Reading a helical target surface: a minibinder against a nucleotidyltransferase

How does a small protein hold on to a surface that is greasy in some places and charged in others? That is the problem posed by this site on a nucleotidyltransferase from Flavobacteriales. The target offers a face built mostly from helices, where isoleucines and phenylalanines lie among lysines, arginines, acids and asparagines. A binder has to cover the greasy patches with side chains that fit them, and it has to meet the charged groups with suitable partners instead of burying them unpaired. The binder here is a minibinder of 80 residues. All structures are modelled, and every verdict on binding is a computed estimate, not a laboratory measurement.

The target, which may be one domain of a longer protein, has this sequence: MELDIRYKQRFANYTKALEQLKKALYYFEENAKNEKNDFLEIIGISVIKSFEFSFELAWNLMKDYATYQGITNVAGSRDAIREAFAMGLINEKNQMIWREMIISRNQSSHTYNQSTATDILKKIKEDYLFAFQDFEEKMKPLSQ
The starting binder has this sequence: SLDGVIAGLEKLAKKDPDAARVLASARKRRHTTSPFIISAFKHILPIFQHTDEVRNNNGDDDGGDDDDDDDDADDDDFFN

Here is the predicted structure of the unmutated complex.
Amino acid sequence: MELDIRYKQRFANYTKALEQLKKALYYFEENAKNEKNDFLEIIGISVIKSFEFSFELAWNLMKDYATYQGITNVAGSRDAIREAFAMGLINEKNQMIWREMIISRNQSSHTYNQSTATDILKKIKEDYLFAFQDFEEKMKPLSQ
Amino acid sequence: SLDGVIAGLEKLAKKDPDAARVLASARKRRHTTSPFIISAFKHILPIFQHTDEVRNNNGDDDGGDDDDDDDDADDDDFFN
Repeated sequence: MELDIRYKQRFANYTKALEQLKKALYYFEENAKNEKNDFLEIIGISVIKSFEFSFELAWNLMKDYATYQGITNVAGSRDAIREAFAMGLINEKNQMIWREMIISRNQSSHTYNQSTATDILKKIKEDYLFAFQDFEEKMKPLSQ
Repeated sequence: SLDGVIAGLEKLAKKDPDAARVLASARKRRHTTSPFIISAFKHILPIFQHTDEVRNNNGDDDGGDDDDDDDDADDDDFFN
């Protein structure tokens, strides 16, 4: 892989982060079948932190690619996601999901809260991982 | 053995209450022989190390360009 271009380097790390998130979810789901204890809680924390990392990589990848295309004034995650959608990098079915991720990311920045964590974990499993994977597939041919 | 995981978490727990919570769980299970539990904790430690590096790399040199609700992550060295 040619990694001289910033967004391509970011994409390689994004792919690694998604594999980390998938594995964290695996441990969470497997443990939930057998035990309902503090171990499940700390695995849940790790899933949320993996989501945070993956989200940060995702919007910075969007920003780096926008910069490569000559687009300026991408200040943060909302701007990056808006530009990525305009460039066709986010499937229409995921538009609202990416906006929900912004909210979840802000909520997770604070000290861990069990009710908030439960809601975010459900969204990661049901929606966010798939949105991340769809974006990965859009970026893959551009990062070759 | 979870001794390496516990040592890594001890460094992080001073700054991160979530790492402190994970540390307590790992200490409780220090002598486990469960391959699943050992593997899970070994996977968990790097996740907390990633988050610590992101939060410690708060030197945002983009000036006023960043949205205040976002964290900037430089992850290139972490996986290499």

In the starting model, binder helix 3 does most of the work. Its I37, A40 and F41 lie against target F39, I44 covers target I43 and S46, and F36 and H43 sit over target Y27 and its neighbors. Binder helix 2 adds charge pairs: D18 with target K49, and K28 and R29 with target D38. A long, acidic loop then leads to helix 4, where D75 and F79 meet target N13. Each question below changes one binder residue in the best design so far, and a mutation is kept only if the variant is predicted to bind better.

Does the I44M variant outperform the best design so far at binding? Yes, it is predicted to outperform it, so M44 is carried forward. Position 44 is in the middle of binder helix 3. The original isoleucine packs against target I43 and S46, while the methionine reaches those two and also target F39 and I42. Methionine is long, flexible and nonpolar, so it probably covers more of this greasy patch. The pose shifts as well, and two contacts from helix 2 disappear, R21 with target Y112 and S25 with target D38, so the gain comes in spite of some losses.

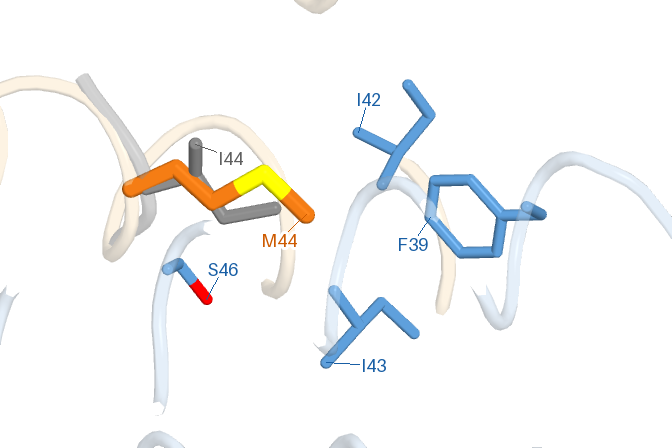
Close-up of I44M, with the old side chain in gray, the new one in orange and target residues F39, I42, I43 and S46 in blue. Each close-up shows one of several predicted models, with close polar atoms joined by dashes; only those that persist from model to model count as bonds in the text.

Does I37Y improve binding to the target? No, it is predicted to make binding worse, and I37 stays. This residue is near the start of binder helix 3, where the isoleucine packs on target F39. The tyrosine keeps that contact and adds a hydrogen bond to target N37, yet the design still loses ground. A likely reason is that tyrosine is larger and carries a polar hydroxyl, which may suit this greasy spot less well than a compact isoleucine. A new hydrogen bond does not guarantee a better interface.

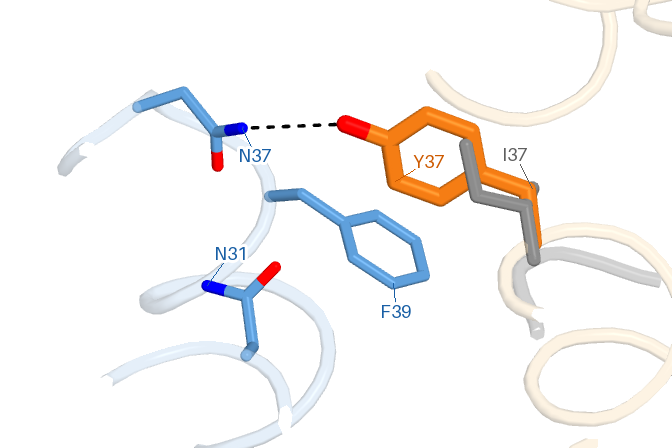
Close-up of I37Y, with target residues N31, N37 and F39 drawn.

Is G64A deleterious to binding of the target? No, it is predicted to be neutral, and G64 is retained. Position 64 is in the binder's long loop, and neither the glycine nor the alanine has a steady contact with the target. The mutation adds only a methyl group, which here has nothing on the target to press against. The pose shifts, and T51 on helix 3 no longer packs on target K49, but the predicted binding hardly registers the change.

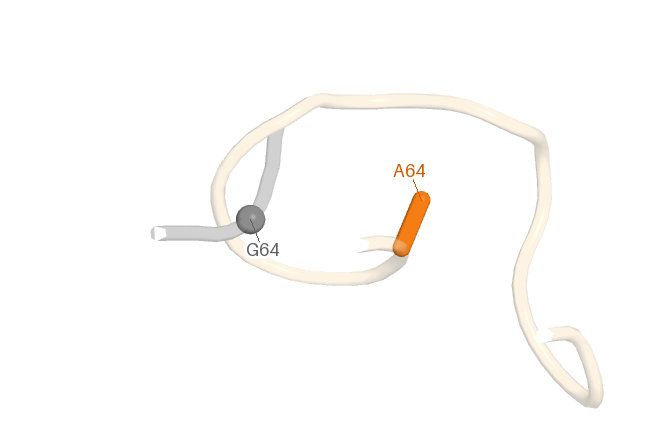
Close-up of G64A, with the old binder laid onto the new pose; no target residue is close enough to be drawn.

How would D69Q change the interaction with the target? It likely wouldn't change it, according to the prediction, so D69 stays. This loop residue forms a salt bridge with target R78. Glutamine has no charge, so it cannot form that bridge, and it finds no steady contact of its own. Elsewhere, binder R21 packs on target Y112 and R55 hydrogen-bonds to the backbone of target S108. These gains may offset the lost charge pair, or the pair may have been worth little to begin with; this variant alone cannot say which.

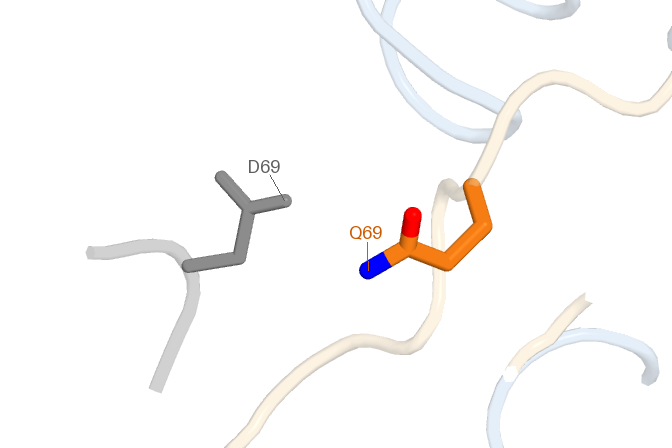
Close-up of D69Q, with the old binder laid onto the new pose; no target residue is close enough to be drawn.

Does the M44L variant outperform the best design so far at binding? No, it is predicted to underperform by a large margin, and M44 stays. The mutation returns to the middle of helix 3, where the methionine packs on target F39, I42, I43 and S46. The leucine keeps only S46. Both side chains are greasy, so greasiness alone is not enough here; the flexible, unbranched methionine probably suits the patch better than a branched side chain does. Other helix 3 contacts vanish too, A40 with target F39, I47 with Q20 and T51 with K49, so the harm spreads beyond one residue.

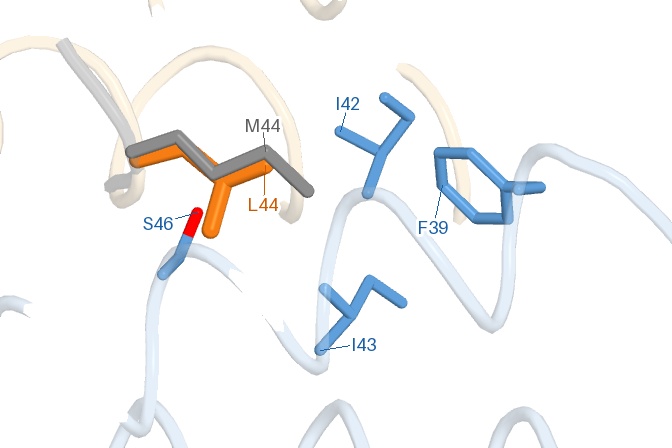
Close-up of M44L, with target residues F39, I42, I43 and S46 drawn.

Does I37L improve binding to the target? No, it is predicted to make binding worse, so I37 is kept again. Leucine has the same atoms as isoleucine, arranged with the branch one carbon further out, and it still packs on target F39. The listed contact is therefore the same before and after, and it does not explain the drop. The pose shifts, which suggests that this position is sensitive to the shape of the side chain as well as to its greasiness.

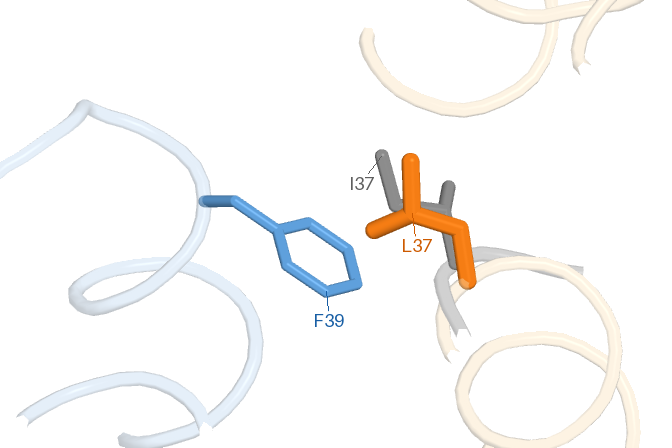
Close-up of I37L, with target residue F39 drawn.

Is D60E deleterious to binding of the target? No, it is predicted to be neutral, and D60 remains. The residue belongs to the acidic loop and has no steady contact with the target, either as aspartate or as glutamate. The mutation keeps the negative charge and lengthens the side chain by one carbon. With no partner in reach, that extra length probably has little to act on, even though the pose moves somewhat.

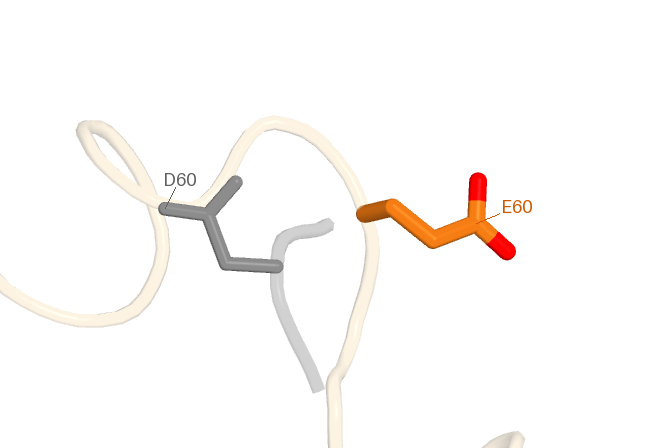
Close-up of D60E, with the old binder laid onto the new pose; no target residue is close enough to be drawn.

How would T51I change the interaction with the target? It would strengthen it, and the predicted improvement is large, so I51 joins M44 in the best design so far. Position 51 is toward the far end of binder helix 3. The threonine packs on target K49 alone, while the isoleucine packs on K49 and on target F53. Swapping a hydroxyl for more hydrocarbon probably suits the aromatic ring of F53. The pose also shifts: S39 now hydrogen-bonds to target Y27, H50 to target N13, and the backbone of P46 to target Q20. In exchange, I47 gives up target S46 and K49, and F48 gives up target I45. The gain belongs to the mutation together with this resettling.

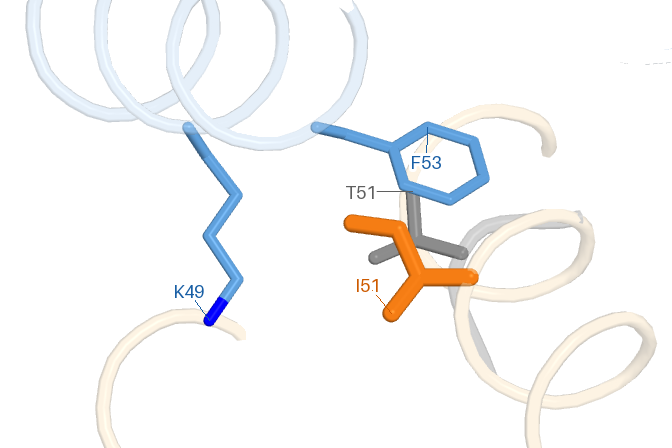
Close-up of T51I, with the old binder laid onto the new pose and target residues K49 and F53 drawn.

Does the F79W variant outperform the best design so far at binding? No, the two are predicted to perform alike, and F79 stays. This residue is near the end of binder helix 4. It touched the target in the starting model, but in the current pose it has no steady contact, and neither does the tryptophan. A larger aromatic ring can help only if it has a surface to cover, and here it appears to find none.

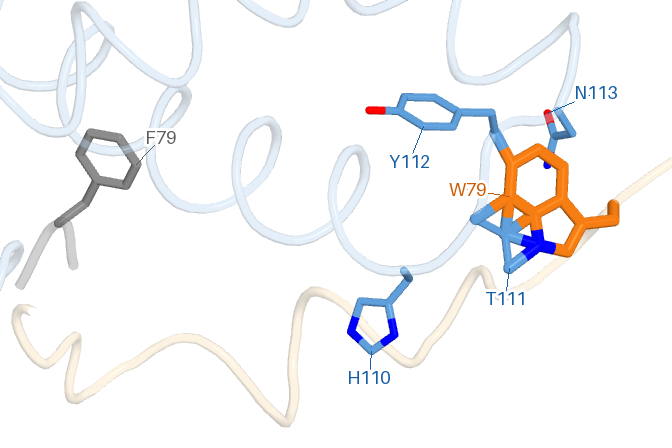
Close-up of F79W, with the old binder laid onto the new pose and target residues H110, T111, Y112 and N113 drawn.

Does D75E improve binding to the target? No, it is predicted to be roughly neutral, so D75 remains. In the current pose this helix 4 aspartate has no steady target contact. In the glutamate variant, the binder's backbone at position 75 hydrogen-bonds to target R99, so the new bond does not come from the side chain's acid group. Meanwhile, binder E53 loses its salt bridge with target K16. One polar contact appears and another goes, which may be why the prediction barely moves.

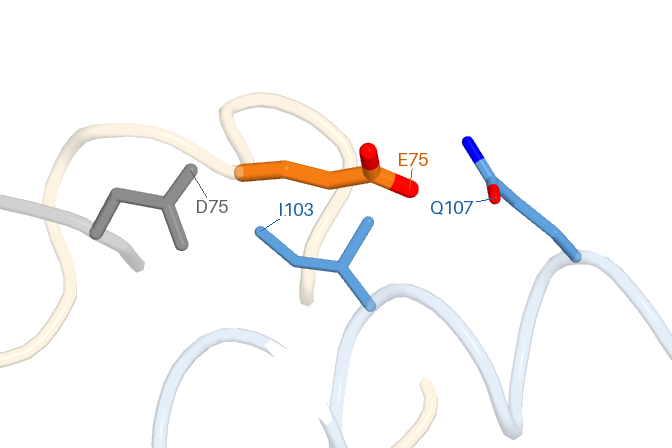
Close-up of D75E, with the old binder laid onto the new pose and target residues I103 and Q107 drawn.

Is D70Y deleterious to binding of the target? No, it is predicted to be neutral, and D70 is kept. This loop aspartate packs on target N106. The tyrosine leaves N106 and packs on target I102 instead. An aromatic ring against an isoleucine is a sensible greasy pairing, but it replaces one contact with another and brings no predicted benefit.

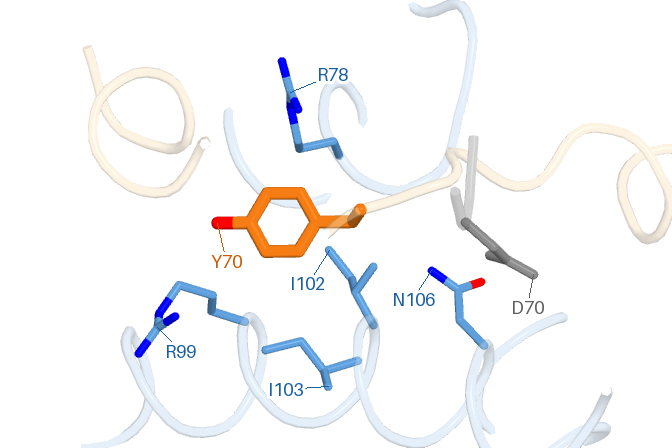
Close-up of D70Y, with the old binder laid onto the new pose and target residues R78, R99, I102, I103 and N106 drawn.

How would F36K change the interaction with the target? It likely wouldn't change it, by this prediction, and F36 stays. The result is surprising. At the start of binder helix 3, the phenylalanine packs on target Y27, E30, N31 and F39, while the lysine has no steady contact with any of them. Losing an aromatic side chain from such a cluster would ordinarily be expected to cost something. The pose shifts, but the contacts do not explain why the predicted binding holds up.

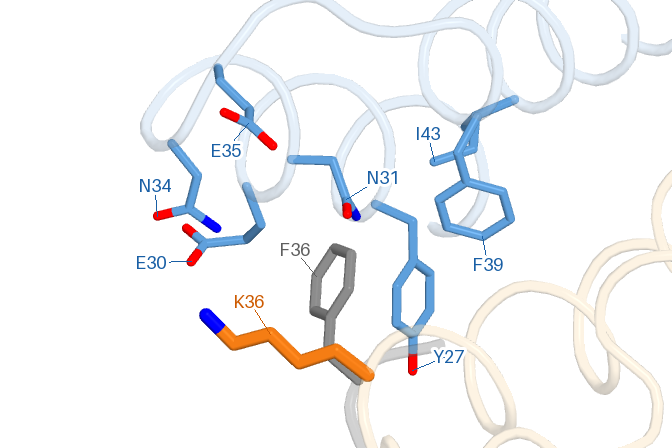
Close-up of F36K, with target residues Y27, E30, N31, N34, E35, F39 and I43 drawn.

Does the F41Y variant outperform the best design so far at binding? No, they are predicted to perform alike, so F41 stays. Position 41 is on helix 3, where the phenylalanine packs on target F39. The tyrosine packs there too. The two side chains differ by a single hydroxyl, and keeping the aromatic ring probably preserves what matters at this spot.

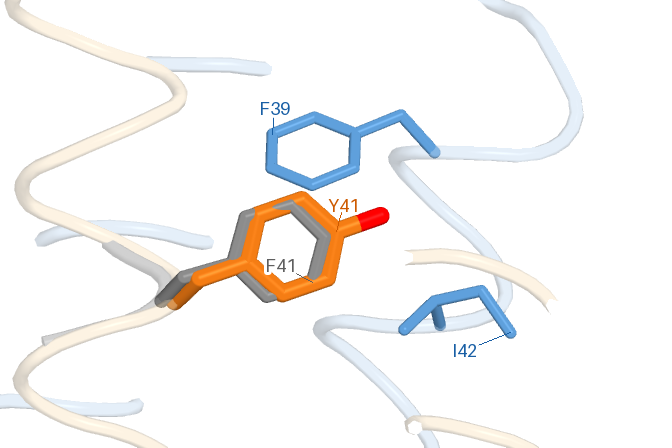
Close-up of F41Y, with target residues F39 and I42 drawn.

Does D69E improve binding to the target? No, it is predicted to be roughly neutral, and D69 is retained. In the current pose this loop aspartate has only a faint contact with target R78. With glutamate, position 69 packs on target N106 and its backbone hydrogen-bonds to the same residue. The negative charge is unchanged, and the added contacts bring no predicted gain. Like the glutamine variant, this suggests that position 69 has little influence.

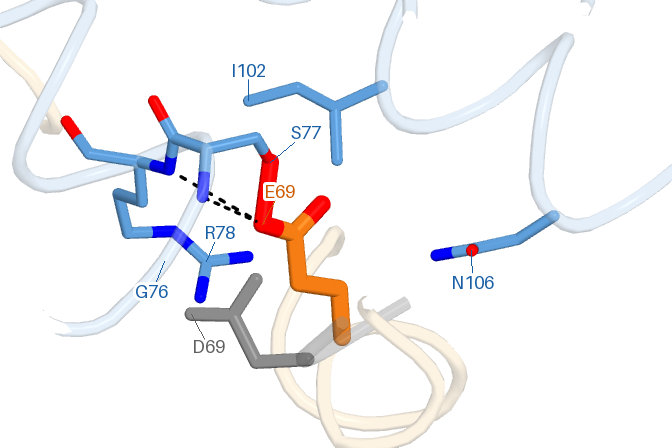
Close-up of D69E, with target residues G76, S77, R78, I102 and N106 drawn.

Is D70N deleterious to binding of the target? No, it is predicted to be neutral, so D70 stays. Asparagine is nearly the same size as aspartate but carries no charge. The aspartate's packing on target N106 disappears, and nothing steady replaces it. Since the prediction does not suffer, that contact is probably worth little.

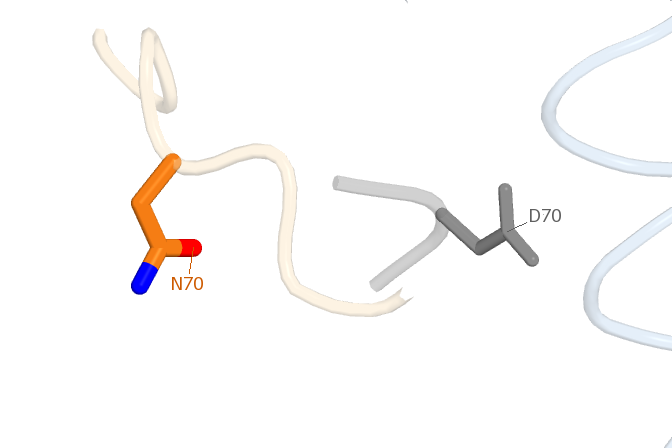
Close-up of D70N, with the old binder laid onto the new pose; no target residue is close enough to be drawn.

How would D72T change the interaction with the target? It likely wouldn't change it, the prediction says, and D72 remains. This residue is in the loop just before helix 4 and has no steady target contact. The threonine, smaller in charge but not in reach, only grazes target R78. Binder E53 also loses its salt bridge with target K16, yet the predicted binding stays about level. A weak touch in a loop seems to count for little either way.

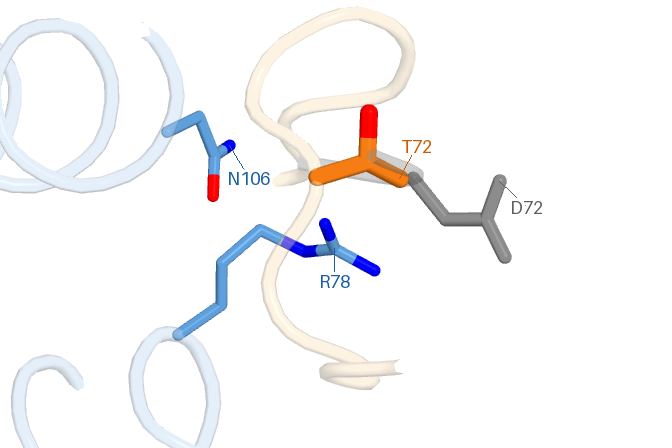
Close-up of D72T, with target residues R78 and N106 drawn.

Does the D70W variant outperform the best design so far at binding? No, they are predicted to perform alike, and D70 is kept. The tryptophan exchanges target N106 for a broader set of neighbors: W59, S77 and R78. That looks like a richer contact, but the salt bridge between binder E53 and target K16 is lost at the same time. The two changes may cancel, or the loop may simply matter little, as the other mutations at this position also suggest.

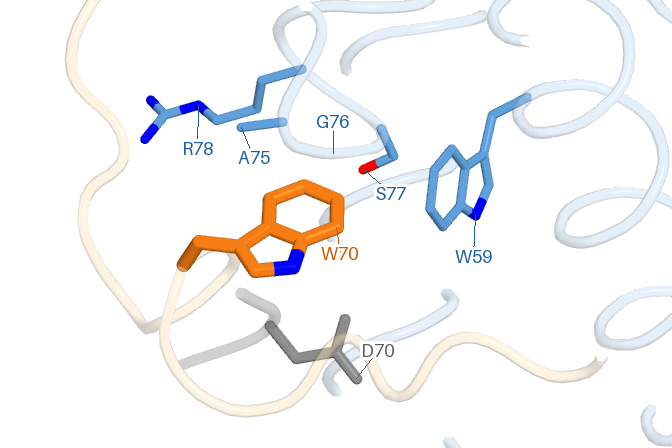
Close-up of D70W, with the old binder laid onto the new pose and target residues W59, A75, G76, S77 and R78 drawn.

Does F41W improve binding to the target? No, it is predicted to make binding worse, so F41 stays. The phenylalanine on helix 3 packs on target F39; the tryptophan packs on F39 and also on target I42. Binder R55 even gains a salt bridge with target E56. More contacts accompany a poorer prediction, so their number is not the explanation. Tryptophan's bulk may be too much for this spot, since the slimmer tyrosine is tolerated there, and the pose does shift.

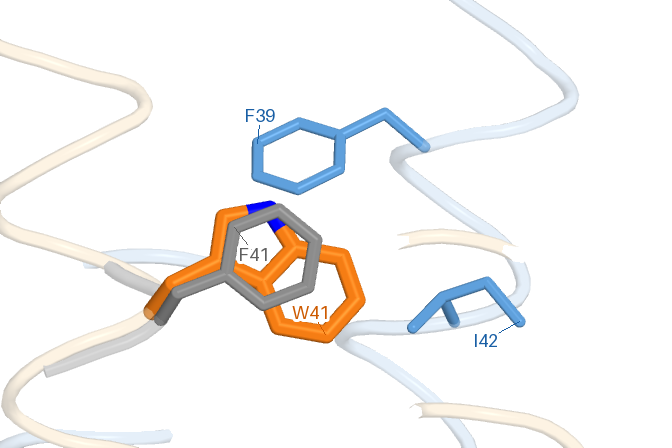
Close-up of F41W, with target residues F39 and I42 drawn.

The best design overall is the starting binder with two mutations, I44M and T51I, and it is predicted to bind far better than the start. Its sequence is: SLDGVIAGLEKLAKKDPDAARVLASARKRRHTTSPFIISAFKHMLPIFQHIDEVRNNNGDDDGGDDDDDDDDADDDDFFN

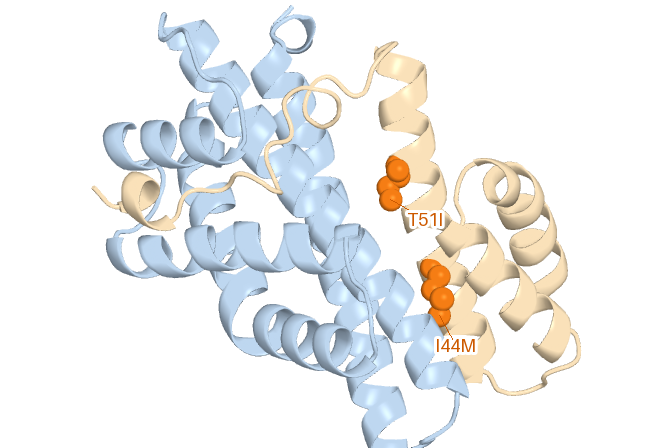
The whole final complex, with the target in pale blue, the binder in pale orange and the side chains that differ from the start shown as orange spheres.

What does this target want from a binder? The predictions favor a well-fitted, greasy helix 3 laid across target F39, I42, I43 and F53. Position 44 favors a long, flexible, nonpolar side chain: methionine is preferred to isoleucine, and strongly preferred to leucine. Position 37 favors isoleucine, since both leucine and tyrosine are predicted to be worse even though they still touch F39. Position 51 favors isoleucine over threonine, probably because it can cover F53 as well as K49, though the shift in pose may share the credit. Position 41 accepts phenylalanine or tyrosine, but tryptophan is best avoided.

Around this core, the final model pairs charges across the interface: binder D16 and D18 with target K49, R29 with D38, and E53 with K16. None of these binder residues is mutated here, so their value is plausible but untested. The E53 bridge is lost in several variants that are predicted to be neutral, so it may not be decisive.

The loop positions 60, 64, 69, 70 and 72, and positions 75 and 79 on helix 4, tolerate the mutations tried without a clear predicted change. Position 36 tolerates even lysine, for reasons the contacts do not reveal. The predictions therefore favor spending effort on the fit of helix 3 before decorating the loop. They also warn against judging a mutation by its contact count, because a new hydrogen bond at position 37 and extra packing at position 41 both come with weaker predicted binding.